The target was an ArsR family transcriptional regulator from Deinococcus: MAKRPKRMFPPKSSAVLLCLSLTEQRQSEIYARLTASGHTLRLSQLQQVLDTLTSDGLVVTRRGWRGAYVHRLAEGEAVEVALNEAWAKAEKEQGRNEKSES

The starting design was an 89-residue minibinder: QPPPITEEERAELVFDLTLYADDIAYMKEDLRKGDRESFKIDFKYFKRMLRNLKEEPDFEEFVRSMSKEERRIYERIERAHRRLEKEAQ

Folding the sequences together gives this model.
Amino acid sequence: MAKRPKRMFPPKSSAVLLCLSLTEQRQSEIYARLTASGHTLRLSQLQQVLDTLTSDGLVVTRRGWRGAYVHRLAEGEAVEVALNEAWAKAEKEQGRNEKSES
Amino acid sequence: QPPPITEEERAELVFDLTLYADDIAYMKEDLRKGDRESFKIDFKYFKRMLRNLKEEPDFEEFVRSMSKEERRIYERIERAHRRLEKEAQ
């Protein structure tokens, strides 16, 4: 079996994944969703994350209007696993077991 | 002849220019702090986006048709780009 590099994602990759959809979005739409979710990124940081996620096959990037790129979630098991991990991470960060006793 | 830019396309480009303007402040701060790694990344993507905008066949028409406010934003970005290019050498 061929060796695989370790998965290394830039900071905020999970937050960006949770702002993507199966329909194509422009970077400005993704940026707005991140901001609404309480995440502040430089535009360059968002683009770096999107480039990395595209290179790993989790995001599909296509050239859209005026050379602006559009992005959507890829399909398949790898994306489903990454989304589940991103959701689990977000739940831990927002709050632990609110009713852990009783 | 390609159709002229739509109002929706124009609004999206102007919004992207606004985001570029926000990044200019971050790049200036990176240089002031001596954080050259962050600056190199920021400037790489800034240049890529500006190049892609300028390479569109109707870019000259887009510039000619700018409102006063759109032109002010664009001219700020061009001035900052020229200054940052000198500092990046």

The target's site combined a largely polar helical surface, including Gln27, Ser28, Leu43, Ser44, Gln47 and Asp51, with a stretch of strand and loop from Arg63 to Tyr69. Its loop residues Arg26, Arg42 and Arg66 added positive charge. The binder faced it with helix 1, helix 2 and the following loop. All structures, and all judgments of whether an edit raised, lowered or preserved binding, were computed rather than measured.

## Mutant 1: Met49Asn

Met49, in the binder's helix 2, had no steady contact with the target. For Met49Asn, the predicted binding verdict was strongly favorable, and this mutant became the running best. Asn49 hydrogen-bonded to target Gln47, suggesting that a small amide suited this polar patch. Binder Glu56 lost its salt bridge to target Arg63.

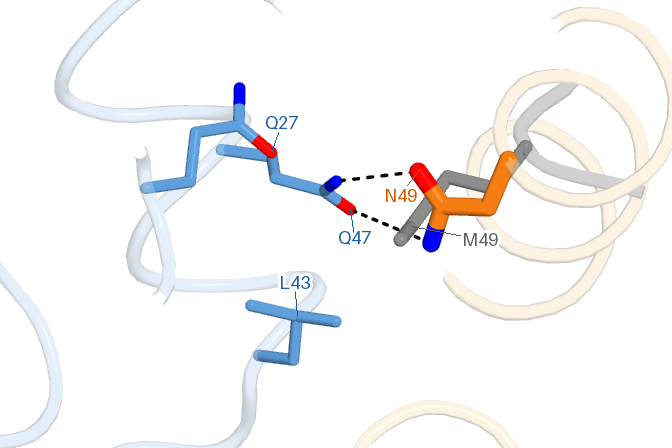
Met49Asn is shown with the old side chain gray, the new one orange, and target Gln27, Leu43 and Gln47 blue. Here and below, any dashes link polar atoms that lie close in one sampled model; the text counts only contacts that most of the models share.

## Mutant 2: Tyr26Glu

Tyr26, in helix 1, rested against target Arg42. Introducing Tyr26Glu was predicted to lower binding. Glu26 kept that contact and added a salt bridge, but binder Asp16 lost its hydrogen bond to target Ser28. The aromatic ring may have been a better partner for the arginine than another charge.

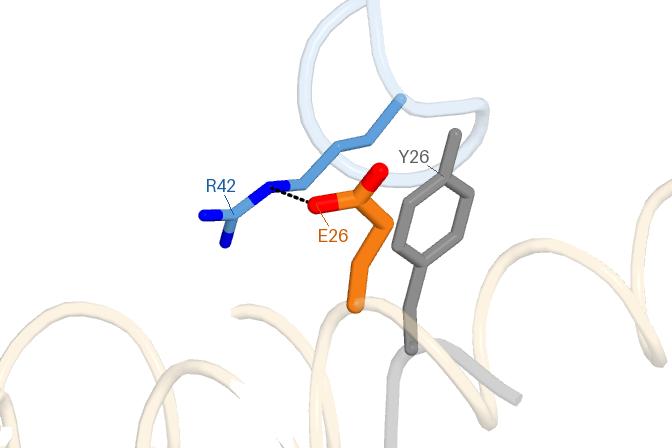
Tyr26Glu is shown beside target Arg42.

## Mutant 3: Glu9Pro and Tyr45Gln

Glu9, in helix 1, touched target Trp65 and paired with Arg66. Tyr45, in helix 2, lay across target Ser44, Gln47, Gln48 and Asp51, hydrogen-bonding to the last. Modelled binding trailed far behind that of the running best, and no reliable bound arrangement emerged. Proline may have disturbed the helix, and glutamine offers less surface than tyrosine, but their effects could not be separated.

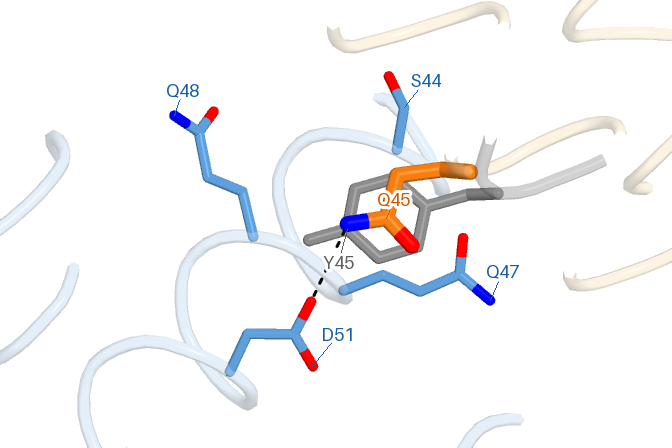
Tyr45Gln is shown with target Ser44, Gln47, Gln48 and Asp51.

## Mutant 4: Leu19Ile and Glu56Gln

Leu19, in helix 1, sat against target Ser28, Tyr31 and Leu43. Loop residue Glu56 touched target Arg66 and bonded to the Gly67 backbone. The pair of edits was computed to be unfavorable for binding. Ile19 kept the same partners, but Gln56 only grazed the target, and binder Asp23 lost its hydrogen bonds to the target backbone. These lost bonds may explain the decline.

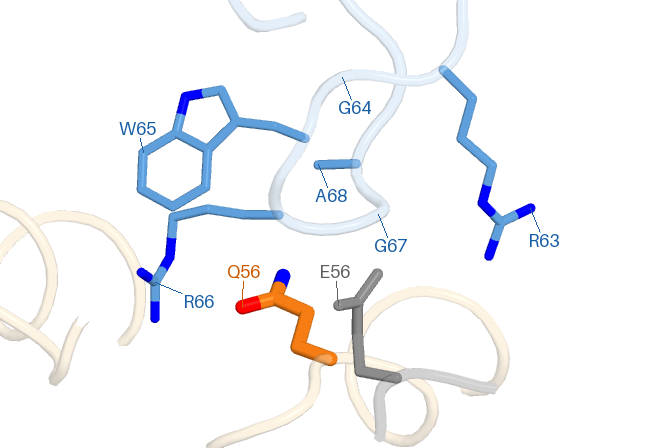
Glu56Gln is shown with target Arg63 through Ala68.

## Mutant 5: Leu19His

Leu19 was next edited alone, and the mutant was predicted to bind less strongly than the running best. His19 reached target Leu43 but no longer Ser28 or Tyr31, and binder Asp16 lost its links to target Arg26 and Ser28. A polar ring probably fitted this partly hydrophobic spot less well than leucine.

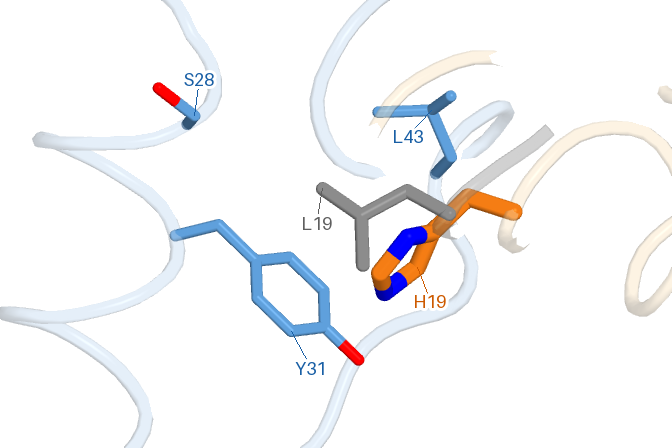
Leu19His is shown with target Ser28, Tyr31 and Leu43.

## Mutant 6: Asp42Leu

Asp42, in helix 2, formed a salt bridge with target Arg42 and a hydrogen bond with Ser44. The computed verdict on Asp42Leu was unfavorable. Leucine still touched target Ser44 but could make neither polar interaction, which was the likely cost.

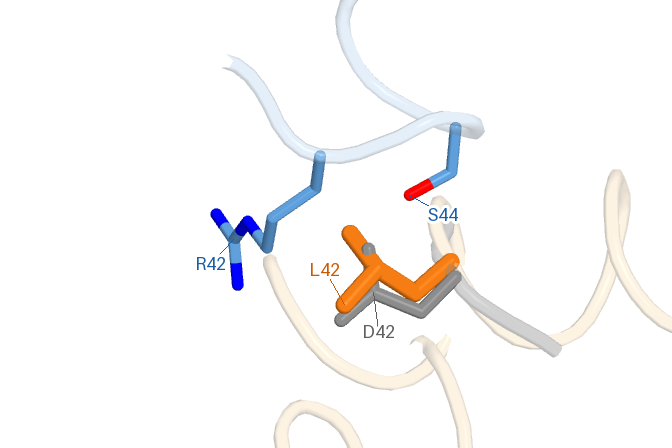
Asp42Leu is shown with target Arg42 and Ser44.

## Mutant 7: Pro3Arg and Tyr20Phe

Pro3, near the binder's N-terminus, brushed target Arg66, while Tyr20 in helix 1 leaned on target Leu43. Introducing both edits lowered predicted binding. Arg3 grazed target Trp65 and Phe20 kept its contact. Elsewhere, binder Asp23, Arg48 and Asn52 lost contacts, for reasons the edited positions did not reveal.

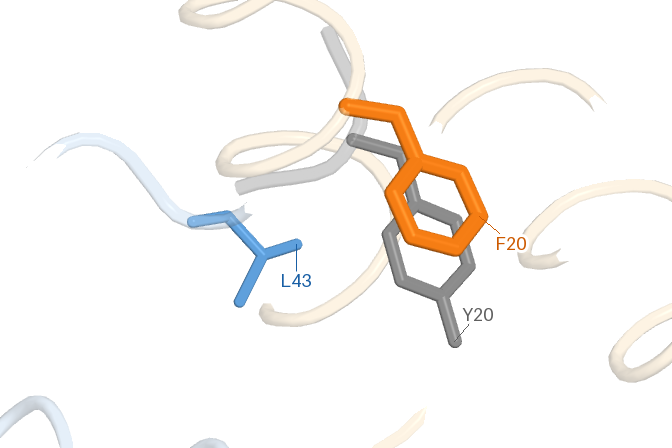
Tyr20Phe is shown beside target Leu43.

## Mutant 8: Pro2Val and Tyr26Asp

Pro2, in the N-terminal loop, had no steady partner, and Tyr26 lay against target Arg42. Predicted binding fell short of the running best's. Val2 stayed free, while Asp26 touched the arginine without a salt bridge. This agreed with a preference for the ring at position 26, although Tyr26Asp was not tested alone.

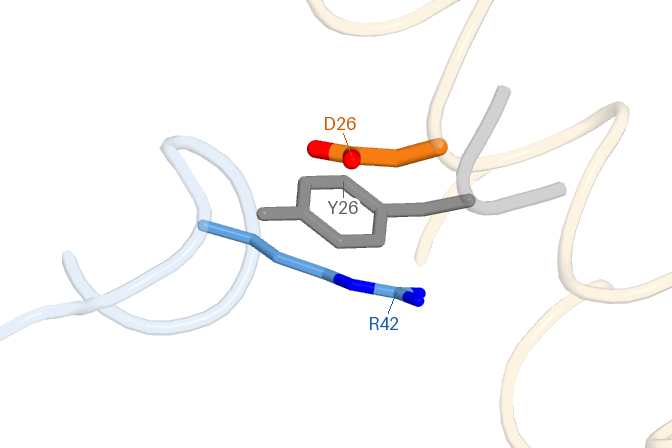
Tyr26Asp is shown beside target Arg42.

## Mutant 9: Ser38Met and Pro57Glu

Ser38, in helix 2, lightly touched target Arg42, and Pro57 in the following loop had no steady contact. The edits were predicted to be favorable for binding, and both were carried forward. Met38 remained peripheral, but Glu57 settled against target Arg66 with a hydrogen bond between their backbones. Proline lacks a backbone NH and restricts the chain, so replacing it plausibly allowed this pairing. Binder Asn49 also gained a bond to target Gln27, while binder Asp23 lost its bonds to the target backbone.

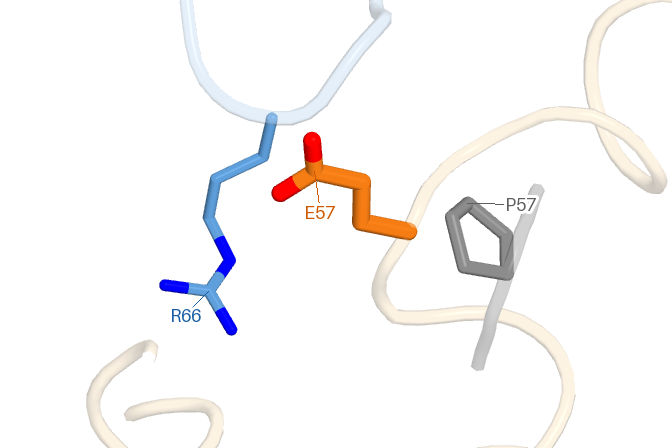
Pro57Glu is shown beside target Arg66.

## Mutant 10: Arg48Lys and Asn49Met

In helix 2, Arg48 paired with target Asp51, and Asn49 bonded to target Gln27 and Gln47. The mutant was expected to bind less strongly than the running best. Lys48 kept the salt bridge, whereas Met49 lay against target Leu43, Ser44 and Gln47 without hydrogen bonds. Losing the amide seemed the likelier cause.

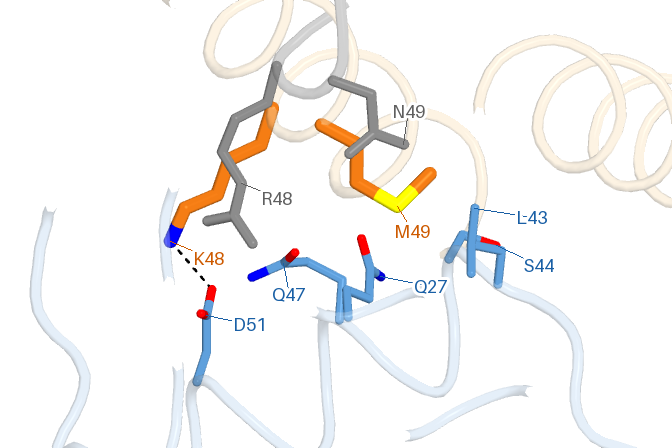
Arg48Lys and Asn49Met are shown with target Gln27, Leu43, Ser44, Gln47 and Asp51.

## Mutant 11: Phe15Tyr

Phe15, in helix 1, contacted target Ser28 and Ala32. For Phe15Tyr, the predicted verdict was neutral, and the edit was not kept. Tyr15 had the same partners, so the added hydroxyl apparently contributed little.

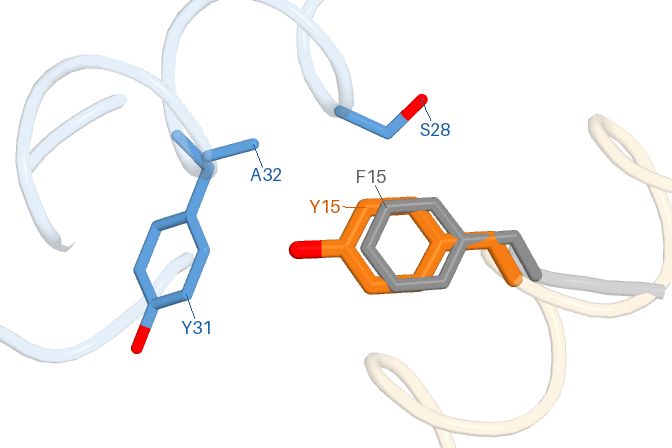
Phe15Tyr is shown with target Ser28, Tyr31 and Ala32.

## Mutant 12: Met38Ser and Glu57Leu

Met38 grazed target Arg42, and Glu57 held the backbone of target Arg66. Introducing both edits left predicted binding about the same, and neither was kept. Ser38 made no steady contact, while Leu57 preserved the backbone bond. The gain in mutant 9 therefore probably came from removing proline, with little need for methionine or for glutamate's charge.

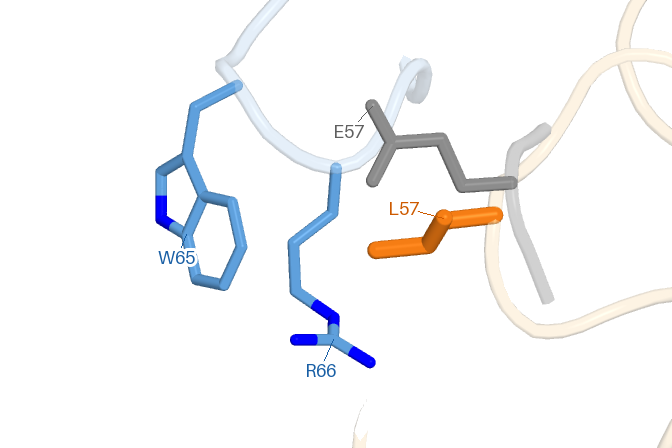
Glu57Leu is shown with target Trp65 and Arg66.

## Mutant 13: Phe15Pro and Arg48Lys

Phe15 touched target Ser28 and Ala32, and Arg48 paired with target Asp51. Computed binding fell far below that of the running best, and the binder could not be placed with confidence. Since Lys48 had kept its salt bridge in mutant 10, proline disrupting helix 1 was the more plausible cause.

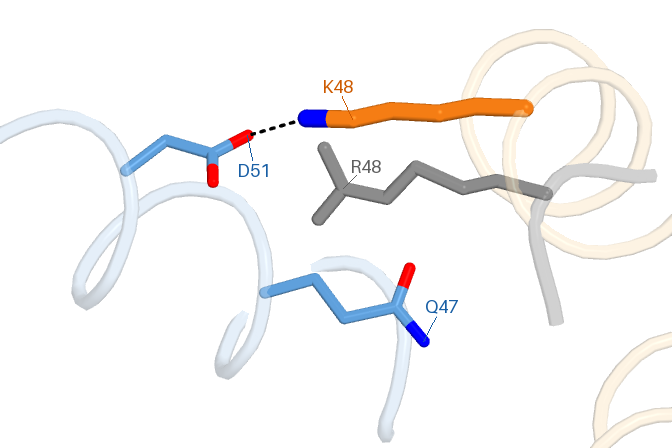
Arg48Lys is shown with target Gln47 and Asp51.

## Mutant 14: Asp23Glu

Asp23, in helix 1, by now only skimmed target Leu43 and Ser44. Asp23Glu was predicted to be neutral for binding, and the running best stood. The longer side chain reached target Leu43 and hydrogen-bonded to its backbone, but this apparently was not enough to matter.

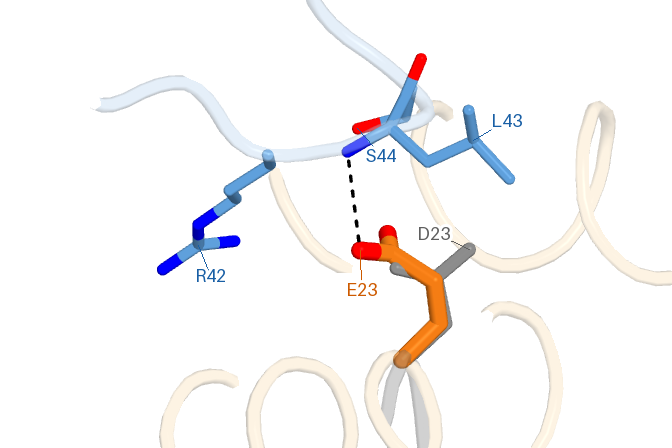
Asp23Glu is shown with target Arg42, Leu43 and Ser44.

## Mutant 15: Phe15Ile and Asp58Ser

Phe15 lay against target Ser28 and Ala32, and loop residue Asp58 formed a salt bridge with target Arg66. The mutant was predicted to bind about as strongly as the running best and was not kept. Both new residues made only faint contact. Binder Pro4 and Glu9 gained contacts around target Trp65 and Arg66, which may have compensated.

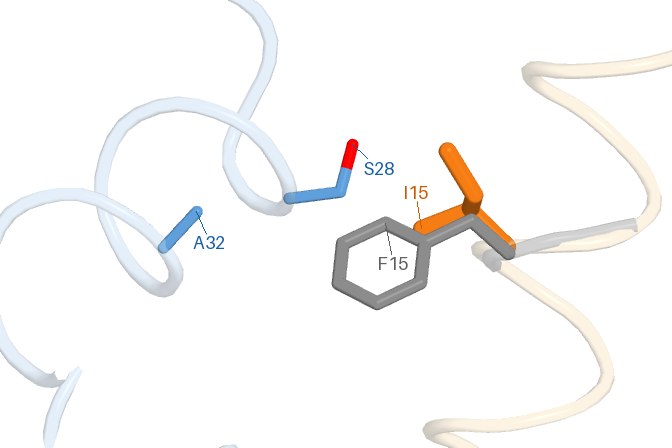
Phe15Ile is shown with target Ser28 and Ala32.

## Mutant 16: Tyr26Glu and Tyr45His

Tyr26 rested on target Arg42, while Tyr45 spanned the target helix from Ser44 to Asp51. The computed verdict on the pair was unfavorable. Glu26 again formed a salt bridge, and His45 bonded to target Gln47 but lost Asp51. Tyr26Glu had already done harm alone, so histidine's share was unclear.

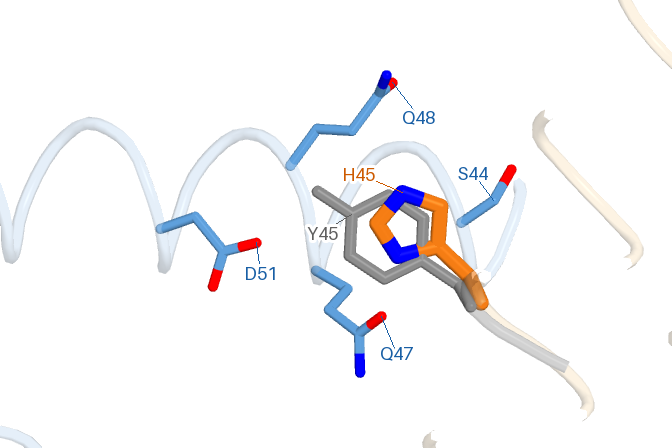
Tyr45His is shown with target Ser44, Gln47, Gln48 and Asp51.

## Mutant 17: Asp23Glu and Glu56Arg

Asp23 skimmed target Leu43 and Ser44, while Glu56 now paired with target Arg26 and touched Ala68. Introducing both edits raised predicted binding, and both were carried forward. Glu23 hydrogen-bonded to the backbones of target Leu43 and Ser44 and to the serine side chain. These residues begin a helix, where free NH groups suit a carboxylate. Arg56 made only glancing contacts. As Asp23Glu alone had been neutral, the gain seemed to require Glu56Arg, perhaps through a shift in how the binder sat.

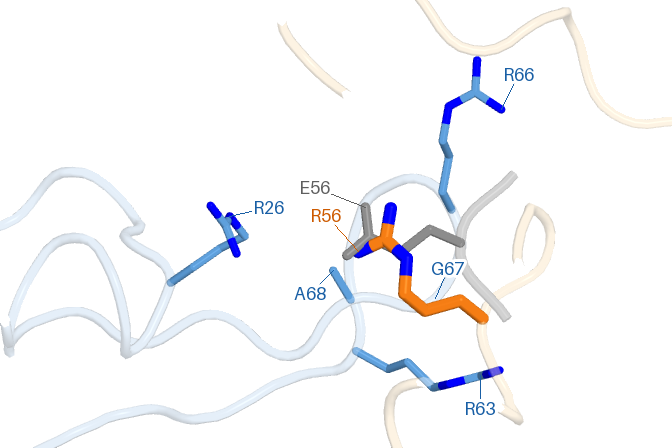
Glu56Arg is shown with target Arg26, Arg63, Arg66, Gly67 and Ala68.

## Mutant 18: Asn49Met

Asn49, which bonded to target Gln27 and Gln47, was reverted on its own. Predicted binding trailed the running best's by a wide margin. Met49 touched target Leu43 and Gln47 but made neither hydrogen bond, supporting the inference that packing could not replace the amide's polar contacts.

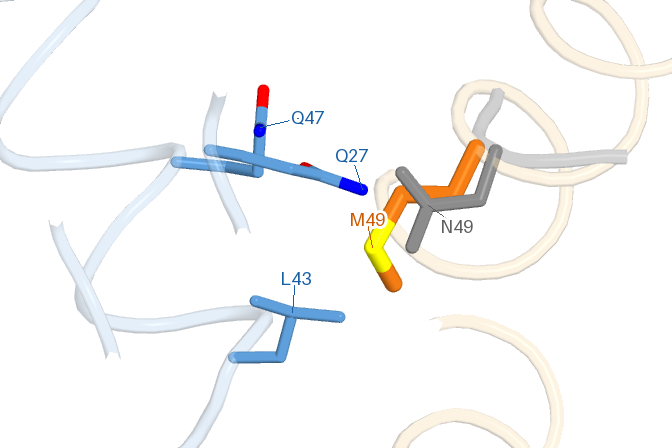
Asn49Met is shown with target Gln27, Leu43 and Gln47.

## Mutant 19: Tyr45Leu and Asp58Glu

Tyr45 hydrogen-bonded to target Asp51, and Asp58 paired with target Arg66. Together the edits were computed to be strongly unfavorable for binding. Leu45 no longer reached target Asp51, Glu58 formed no salt bridge, and binder Asp30 lost its bridge to target Arg42. Because mutant 15 had tolerated the loss of Asp58, removing the tyrosine was the likelier cause.

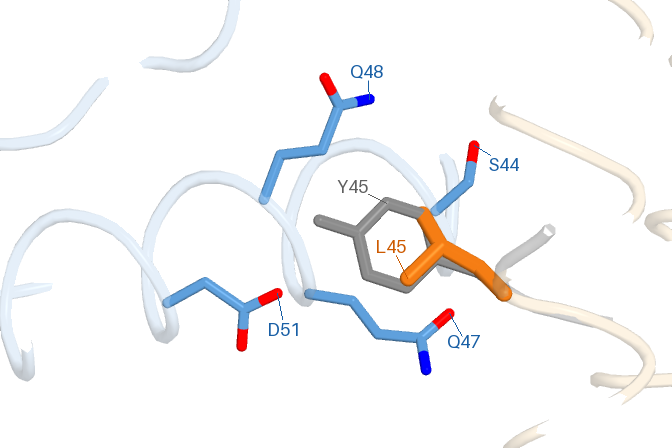
Tyr45Leu is shown with target Ser44, Gln47, Gln48 and Asp51.

## The overall best

Mutant 17 was the overall best, carrying Asp23Glu, Ser38Met, Met49Asn, Glu56Arg and Pro57Glu. Its interface was modelled with confidence, and it was predicted to bind far better than the starting design.

Its sequence was: QPPPITEEERAELVFDLTLYADEIAYMKEDLRKGDREMFKIDFKYFKRNLRNLKEREDFEEFVRSMSKEERRIYERIERAHRRLEKEAQ

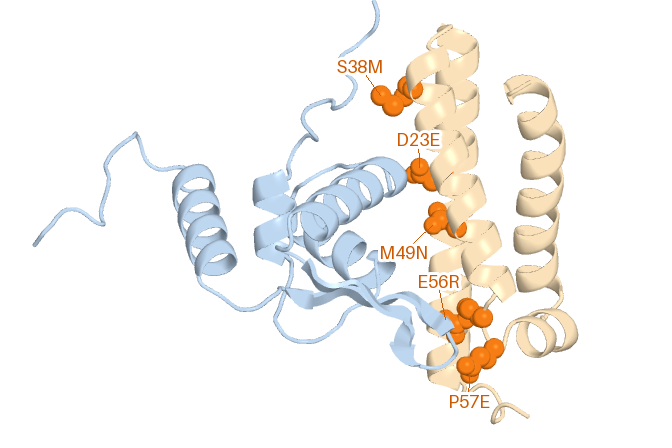
The final complex is shown with the target pale blue, the binder pale orange and the side chains that differ from the start as orange spheres.

## What the target wanted

The predictions most clearly favored asparagine at binder position 49, bonding to target Gln27 and Gln47. They also favored a non-proline residue at 57 whose backbone could pair with target Arg66. Glu23, reaching the backbone of target Leu43 and Ser44, was favored only alongside binder Arg56.

Among the binder's original residues, the predictions favored hydrophobic Leu19 against target Tyr31 and Leu43, aromatic Tyr26 and acidic Asp42 at target Arg42, and probably Tyr45 reaching target Asp51, although that tyrosine was never edited alone. Binder position 15 was more tolerant. The predictions argued against hydrophobic replacements at 42 or 49, against trading the ring at 26 for an acid simply because an arginine was near, and, on the evidence of paired edits, against proline within helix 1.